We started from a 65-residue helical minibinder, modelled against an AcrR family transcriptional regulator from Actinomycetes.

The target sequence: MNATKERVAEAARAILVGEGADAVTMRRVAEMVGVTAMAIYKHYPGREALLAAVADRTFDELGEDWGTKVPDGDWETRLMCLLDDFLDFALGRPHLYTFLMTDRRDRARRFPDDFRRNGSPAFTRVVELTEEGMRLGLLHPDDPLETALALTSPVQGLVQLYLGGRVGLEEDDFRALCARTVRRNLRGLRA

The starting design: GLSPEERLQAARYALLRAKHQAFKRFGDNPPPEVRELRRRAAEALARNGPSPEFARLLEELKARV

Computed backbone of the complex, before any changes:
């Protein structure tokens, strides 16, 4: 483990979280860490490589937190807890959400193959819950990957509209709208 | 505005979120007042729906998580 490499990634992530991806520059990161830009280049040969490492690190961290502390409950309750965790992420760190989920990136995960092997932690947990819903007879038997995509895409769309200033709701009301949207989707997916 | 059914759904989700946040913070060992607020909020919602009593209990719970 290279301590400088980790400190550089952490500094870049902090700038990204606070100000957005466009604010991340090799110069600013070097200044924040107290190293030369050349020292950063030894680990990350350019801004794009650094941002890719930030993305990978963040997905790993989300995988350790998102969906791991869910109280016991019925299937729908657990689905709503996953929604709650996703909204906490997206609304609490909107710059990071935009960077990971909406910005065009050469190394972004691509449906279907990357989602099958190395989907985001959030998506993976939705797929697992979808498979369980089918086993329990709660969801119509279907492709679990496509069903998980159907459950998550409308909420992704709502979040993008919200962060873009296109939804005039207070946060609690917006969260309730997302929950209603998931329930509407479930009507179309039920066994 | 929301229909009565939609208001009930919103209240149920808000309580679920508060309970979820409490579990994330405290696990199986919440402070006694948090445990009591969860119980009272659930009972108020079951008895009378999204009443003023439920709203007050929910806000108290949210403040402690």
């Amino acid at each position: 483990m290279n301590a400088t490499k980790e400190r550089v990634a952490e500094a870049a992530r902090a700038i990204l979280v606070g100000e957005g991806a466009d604010a991340v520059t090799m110069r600013r990161v070097a200044e924040m860490v107290g190293v030369t830009a050349m020292a950063i280049y030894k680990h990350y040969p350019g801004r794009e490589a650094l941002l890719a490492a930030v993305a990978d690190r963040t997905f790993d961290e989300l995988g350790e937190d998102w969906g791991t502390k869910v109280p016991d409950g019925d299937w729908e309750t657990r689905l709503m807890c996953l929604l709650d965790d996703f909204l906490d992420f997206a609304l609490g760190r909107p710059h990071l959400y935009t960077f990971l989920m909406t910005d065009r990136r050469d190394r972004a995960r691509r449906f279907p193959d990357d989602f099958r092997r190395n989907g985001s932690p959030a998506f993976t947990r939705v797929v697992e819950l979808t498979e369980e819903g089918m086993r329990l007879g709660l969801l119509h038997p279907d492709d679990p990957l496509e069903t998980a995509l159907a459950l998550t895409s409308p909420v992704q769309g709502l979040v993008q509209l919200y962060l873009g200033g296109r939804v005039g709701l207070e946060e609690d009301d917006f969260r309730a709208l997302c929950a209603r949207t998931v329930r509407r989707n479930l009507r179309g997916l039920r066994a | 505005g929301l229909s009565p059914e939609e208001r009930l759904q919103a209240a149920r989700y808000a309580l679920l979120r508060a309970k979820h946040q409490a579990f994330k913070r405290f696990g199986d060992n919440p402070p006694p007042e948090v445990r009591e607020l969860r119980r009272r909020a659930a009972e108020a919602l079951a008895r009378n729906g999204p009443s003023p009593e439920f709203a007050r209990l929910l806000e108290e719970l949210k403040a402690r998580v």

The binder laid its first helix across target helices and a neighboring loop. Near the binder's N-terminus, the target offered arginines, including Arg175 and Arg180. Further along came a largely nonpolar patch at Thr77, Met80 and Cys81, an acidic cluster of Asp84, Asp85 and Asp88, and the loop from Lys69 to Pro71. From its third helix, the binder's Lys62 reached the target's Asp172.

All structures and outcomes here were computed rather than measured, with each mutation's effect inferred from a model's assessment of the interface. Every trial was compared with the best design so far, the baseline.

The first trial changed glutamate 6 to methionine. In the binder's first helix, Glu6 rested against the target's Arg180. The predicted grip on the target neither tightened nor loosened appreciably, so the baseline stayed. Met6 lay against the same arginine, suggesting that this contact needed no negative charge.

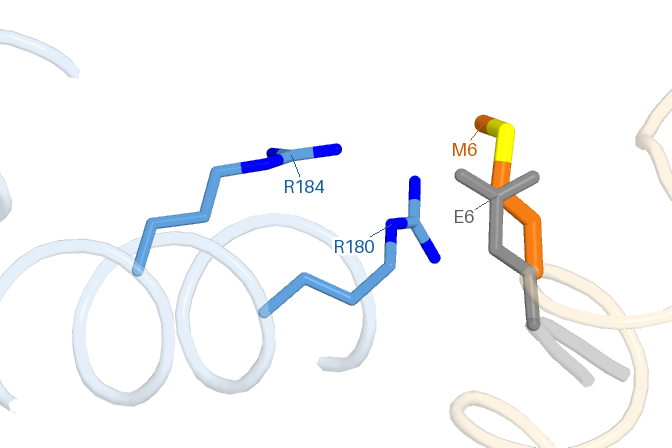
Glutamate 6 to methionine beside the target's Arg180 and Arg184, with the old side chain gray, the new one orange and target residues blue, as in all the close-ups. The close-ups each come from a single predicted structure, whose polar contacts are dashed; a bond that most other predictions lack is treated as absent in the text.

The second trial took phenylalanine 23 to methionine. Further along the same helix, Phe23 lay against the target loop at Lys69, Val70 and Pro71. Predicted engagement of the target waned sharply, and the mutation was dropped. The model could no longer place the binder reliably. Perhaps, in this sequence, a flexible chain supported the loop less well than a flat ring.

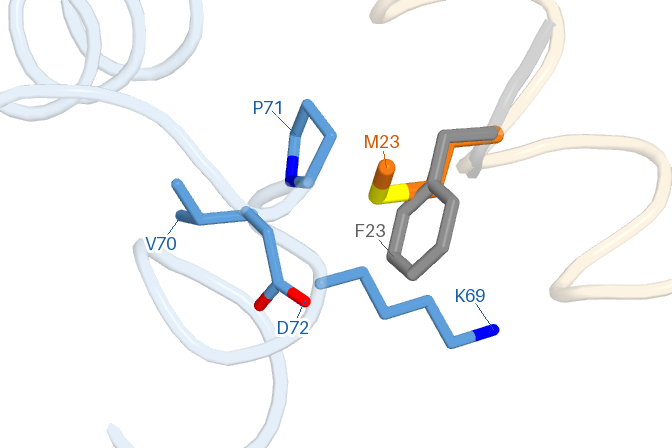
Phenylalanine 23 to methionine, overlaid on the baseline pose near the target's Lys69, Val70, Pro71 and Asp72.

The third trial combined glutamate 6 to aspartate, glutamine 21 to glutamate and lysine 24 to arginine. Glu6 touched the target's Arg180, Gln21 hydrogen-bonded to Asp84 and Asp88, and Lys24 leaned on Lys69 while forming salt bridges with Asp85 and Asp88. The computed verdict was strongly detrimental. No trustworthy pose emerged. Glu21 would have brought a negative charge to the acidic cluster, a plausible cause, though it was not tested alone.

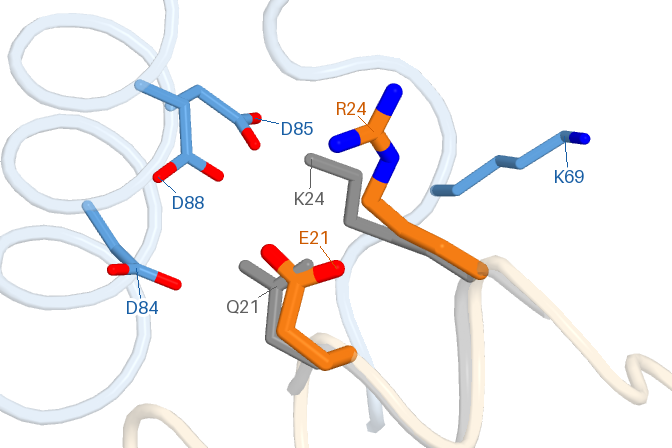
Lysine 24 to arginine and glutamine 21 to glutamate, overlaid on the baseline pose near the target's Lys69, Asp84, Asp85 and Asp88.

The fourth trial made phenylalanine 23 to methionine together with arginine 35 to glutamate and glutamate 36 to aspartate. Phe23 sat on the target loop, while the other two, in the second helix, had no lasting contact with the target. This variant was predicted to leave the binder far better able to bind, and it became the baseline.

Met23 covered the same loop residues as the ring had, and Glu35 and Asp36 stayed clear of the target. Elsewhere, the binder's Lys19 settled against Pro71, and its Glu59 came near the like-charged Asp172. Since Met23 alone had fared so badly, one or both second-helix mutations evidently mattered, perhaps through the binder's fold or overall charge. The contacts did not explain the reversal.

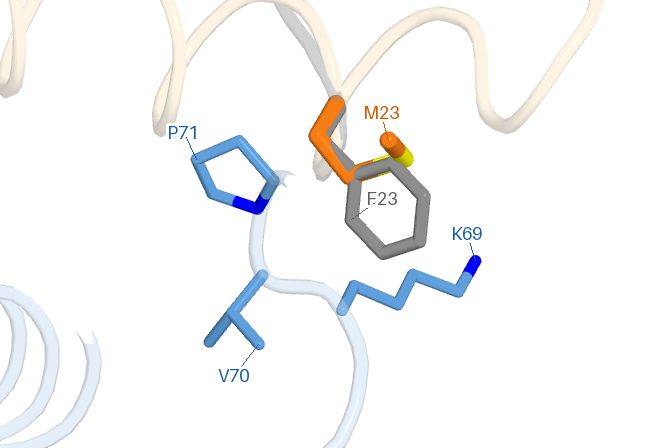
Phenylalanine 23 to methionine beside the target's Lys69, Val70 and Pro71.

The fifth trial changed leucine 16 to alanine. Midway along the first helix, Leu16 nestled against the target's Thr77, Met80 and Cys81. For predicted binding, this was highly unfavorable, and the baseline stood. The binder's position became uncertain, probably because a lone methyl group could not cover the nonpolar patch that leucine had buried.

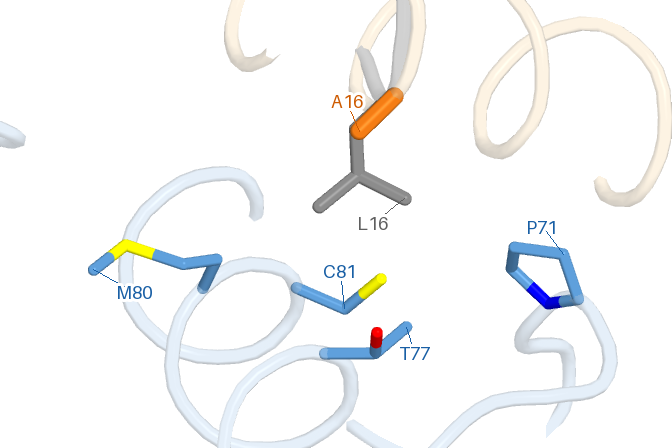
Leucine 16 to alanine, overlaid on the baseline pose near the target's Pro71, Thr77, Met80 and Cys81.

The sixth trial brought glutamine 9 to glutamate, arginine 17 to tyrosine and glutamine 21 to lysine. Gln9 grazed the target's Arg183. Arg17 formed salt bridges with Asp84 and Asp88 and lay against Arg175 despite their shared charge, while Gln21 bonded to the same aspartates. With these mutations, modelled binding appeared greatly diminished, and none was kept. There was no dependable pose to inspect. Losing the arginine's salt bridges was a likely contributor, but the three effects could not be separated.

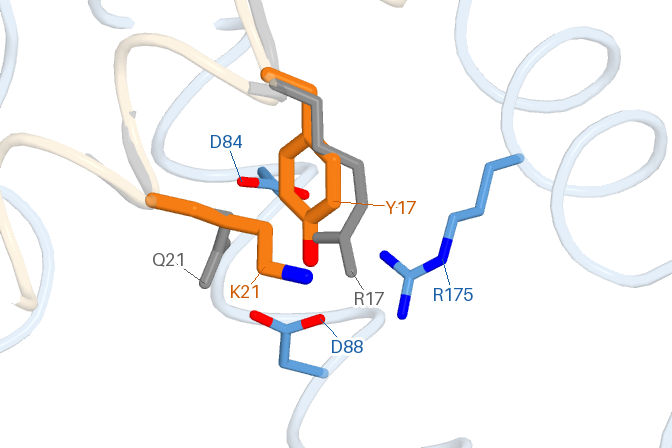
Arginine 17 to tyrosine and glutamine 21 to lysine, overlaid on the baseline pose near the target's Asp84, Asp88 and Arg175.

The seventh trial made leucine 2 to valine, glutamine 9 to arginine and tyrosine 13 to leucine. Leu2, in the N-terminal loop, brushed the target's Arg180, and Gln9 brushed Arg183. Tyr13 lay across Arg175, Ala176 and Ala179. The predicted grip loosened greatly, leaving the baseline in place.

Val2 lost touch with the target, Arg9 pressed against the similarly charged Arg183, and Leu13 only skimmed the tyrosine's partners. The binder's His20 and Lys24 gained contacts with Asp85 and Lys69 respectively, but Glu6 let go of Arg180 and Arg184, and Leu16 left Met80. Repulsion and thinner packing may together have unseated this end of the helix.

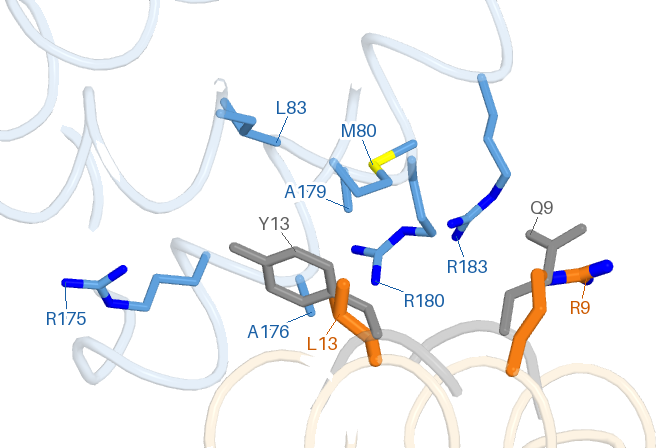
Tyrosine 13 to leucine and glutamine 9 to arginine among the target's Met80, Leu83, Arg175, Ala176, Ala179, Arg180 and Arg183.

The eighth trial took glutamine 21 to alanine, removing the amide that bonded to the target's Asp84 and Asp88. Computed engagement fell steeply, and Gln21 was retained. The model found no convincing placement. Alanine's side chain cannot donate hydrogen bonds, so those made by glutamine probably helped to anchor the helix.

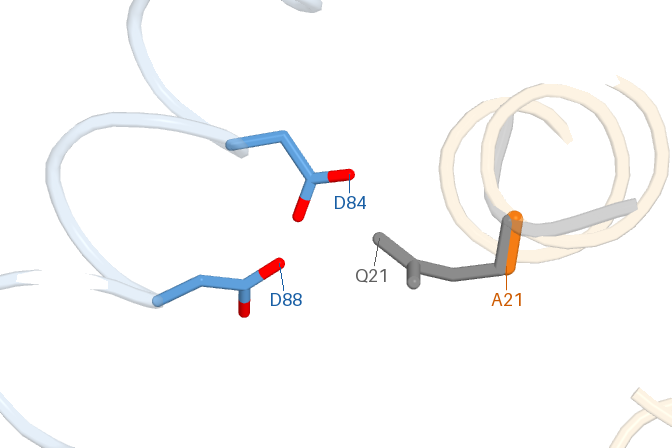
Glutamine 21 to alanine, overlaid on the baseline pose near the target's Asp84 and Asp88.

The ninth trial changed only arginine 17 to methionine, at the position that bridged the target's Asp84 and Asp88 beside Arg175. The prediction judged it severely detrimental, and the baseline held. No reliable complex came back. Methionine offered a long chain without a charge, so pairing with the aspartates apparently mattered more than relieving any repulsion from Arg175.

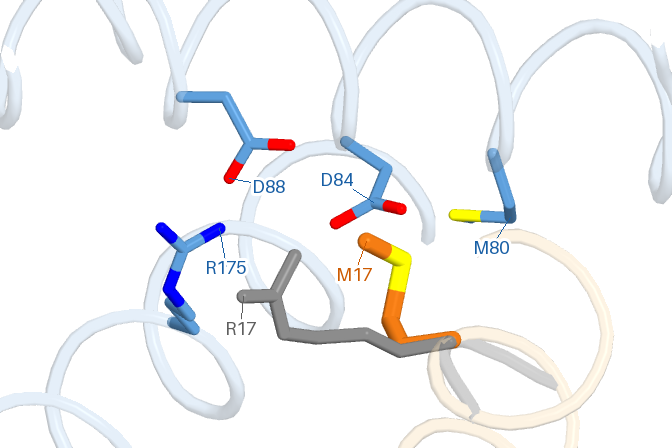
Arginine 17 to methionine, overlaid on the baseline pose near the target's Met80, Asp84, Asp88 and Arg175.

The tenth trial combined leucine 2 to tyrosine, arginine 17 to asparagine and lysine 62 to histidine. Leu2 lightly touched the target's Arg180, Arg17 paired with Asp84 and Asp88, and Lys62 paired with Asp172. The variant was expected to be much less able to bind, and was set aside. Its pose was unresolved. Short, neutral asparagine and mostly uncharged histidine would have given up salt bridges at separate sites, though neither could be blamed individually.

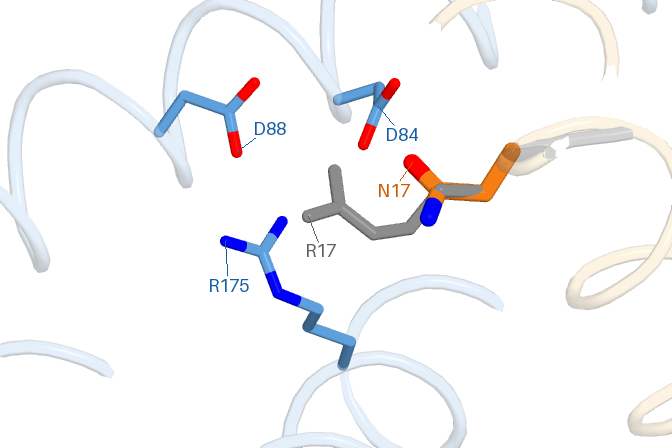
Arginine 17 to asparagine, overlaid on the baseline pose near the target's Asp84, Asp88 and Arg175.

The eleventh trial changed tyrosine 13 to serine, replacing the ring that covered the target's Arg175, Ala176 and Ala179. The predicted effect was very unfavorable, so Tyr13 stayed. The binder had no well-defined position. Small alanines leave room for a broad side chain, and serine presumably left that space empty, in keeping with leucine's scant contact there.

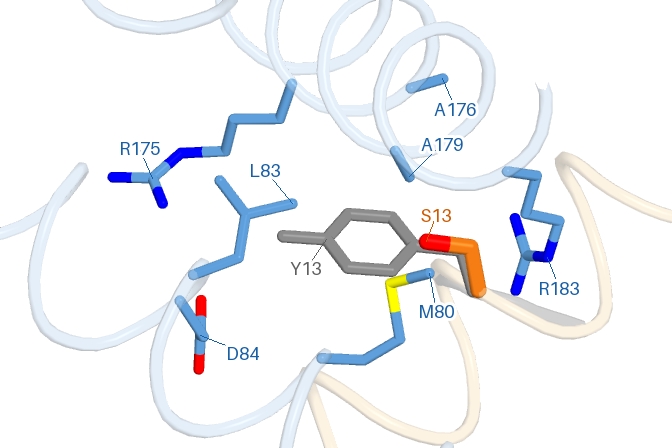
Tyrosine 13 to serine, overlaid on the baseline pose near the target's Met80, Leu83, Asp84, Arg175, Ala176, Ala179 and Arg183.

The twelfth trial made tyrosine 13 to arginine, arginine 17 to isoleucine and histidine 20 to tryptophan. Tyr13 and Arg17 both touched the target's Arg175, with Arg17 also bridging the aspartates. His20 fitted against Pro71, Cys81 and Asp84, hydrogen-bonding to Asp84 and the backbone of Lys69. In their presence, predicted binding appeared much reduced, and all three were discarded. Without a credible pose, repulsion at position 13, lost salt bridges at 17 and crowding at 20 all remained possible reasons.

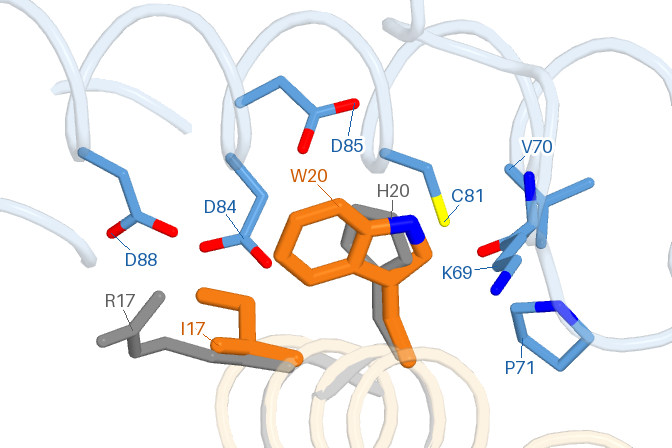
Histidine 20 to tryptophan and arginine 17 to isoleucine, overlaid on the baseline pose near the target's Lys69 to Pro71, Cys81, Asp84, Asp85 and Asp88.

The thirteenth trial took alanine 10 to aspartate. Early in the first helix, Ala10 made only glancing contact with the target's Ala176. The predicted grip tightened, and this variant became the baseline. Asp10 lay against Arg180 and formed salt bridges with both Arg180 and Arg183. The binder's Leu2 and Gln9 closed in on those respective arginines, while Glu6 left Arg180. The gain probably came from placing a negative charge within reach of this basic patch.

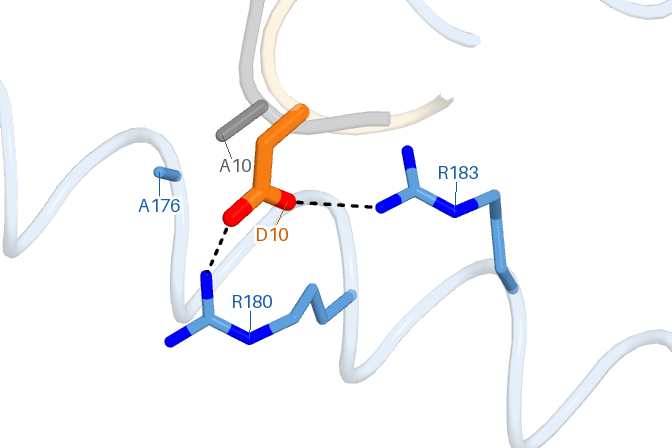
Alanine 10 to aspartate beside the target's Ala176, Arg180 and Arg183.

The fourteenth trial combined leucine 2 to valine, arginine 17 to leucine and glutamine 21 to asparagine. Leu2 now rested on the target's Arg180, while Arg17 and Gln21 shared Asp84 and Asp88. Modelled engagement waned markedly, and the baseline remained. The placement was too uncertain to read contacts from. Leucine lacked arginine's charge and asparagine lacked glutamine's reach, so the hold on the aspartates may have weakened on both counts.

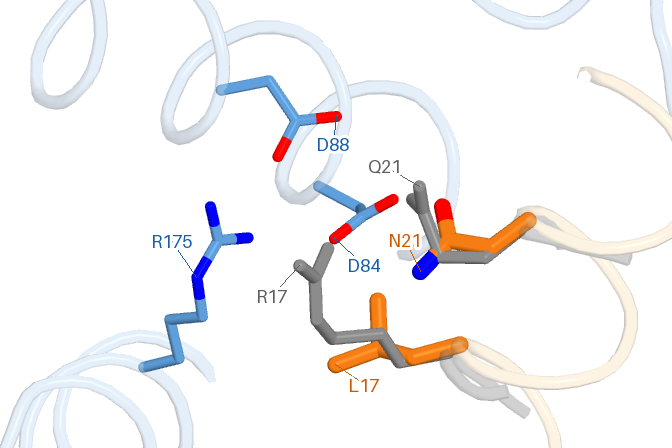
Arginine 17 to leucine and glutamine 21 to asparagine beside the target's Asp84, Asp88 and Arg175.

The fifteenth trial made arginine 17 to tryptophan, histidine 20 to threonine and lysine 24 to tryptophan. Among their contacts, Arg17 paired with the target's Asp84 and Asp88, His20 bonded to Asp84 and the Lys69 backbone, and Lys24 paired with Asp85 and Asp88. The computed verdict was heavily detrimental, and nothing was carried forward. The model settled on no clear pose, plausibly because bulky neutral rings had replaced positive charges facing the acidic cluster, although Thr20 may also have contributed.

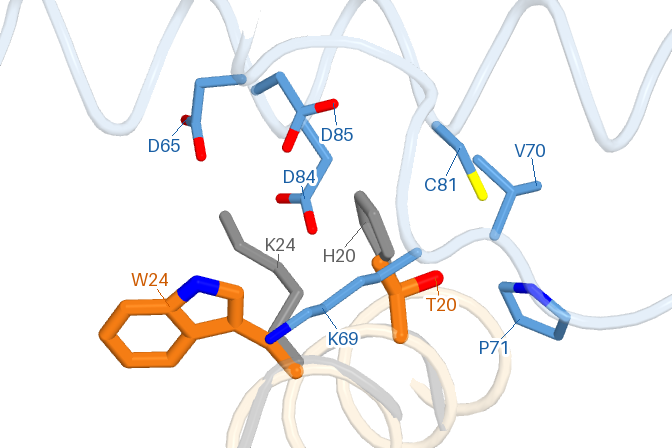
Histidine 20 to threonine and lysine 24 to tryptophan, overlaid on the baseline pose near the target's Asp65, Lys69 to Pro71, Cys81, Asp84 and Asp85.

The best design overall came from the thirteenth trial and carried Asp10, Met23, Glu35 and Asp36. Its interface was modelled with confidence, and it was predicted to bind far better than the start.

The final sequence: GLSPEERLQDARYALLRAKHQAMKRFGDNPPPEVEDLRRRAAEALARNGPSPEFARLLEELKARV

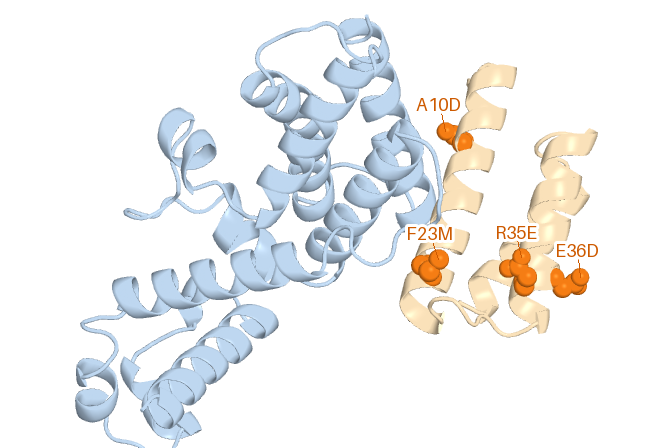
The final complex, with the target pale blue, the binder pale orange and side chains that differ from the start as orange spheres.

So what did this target want from a binder? The predictions favored a helix whose chemistry followed the surface beneath it: an acid at position 10 for the target's Arg180 and Arg183, a broad aromatic at 13 over Ala176 and Ala179, and a sizeable hydrophobic residue at 16 on Thr77, Met80 and Cys81. Facing Asp84 and Asp88, they favored arginine at 17 and a hydrogen-bond donor with glutamine's reach at 21. Each of these was supported by a single mutation.

The binder's His20, Lys24 and Lys62 also looked worth keeping for their hydrogen bonds and salt bridges, though they were only ever changed alongside other residues. Position 6 tolerated methionine, while Met23 on the target loop was favored only in company with Glu35 and Asp36. The predictions argued against shrinking residues 13, 16 or 21 and against neutralizing 17. More tentatively, they disfavored putting an acid beside the target's aspartate cluster or another arginine beside its Arg183.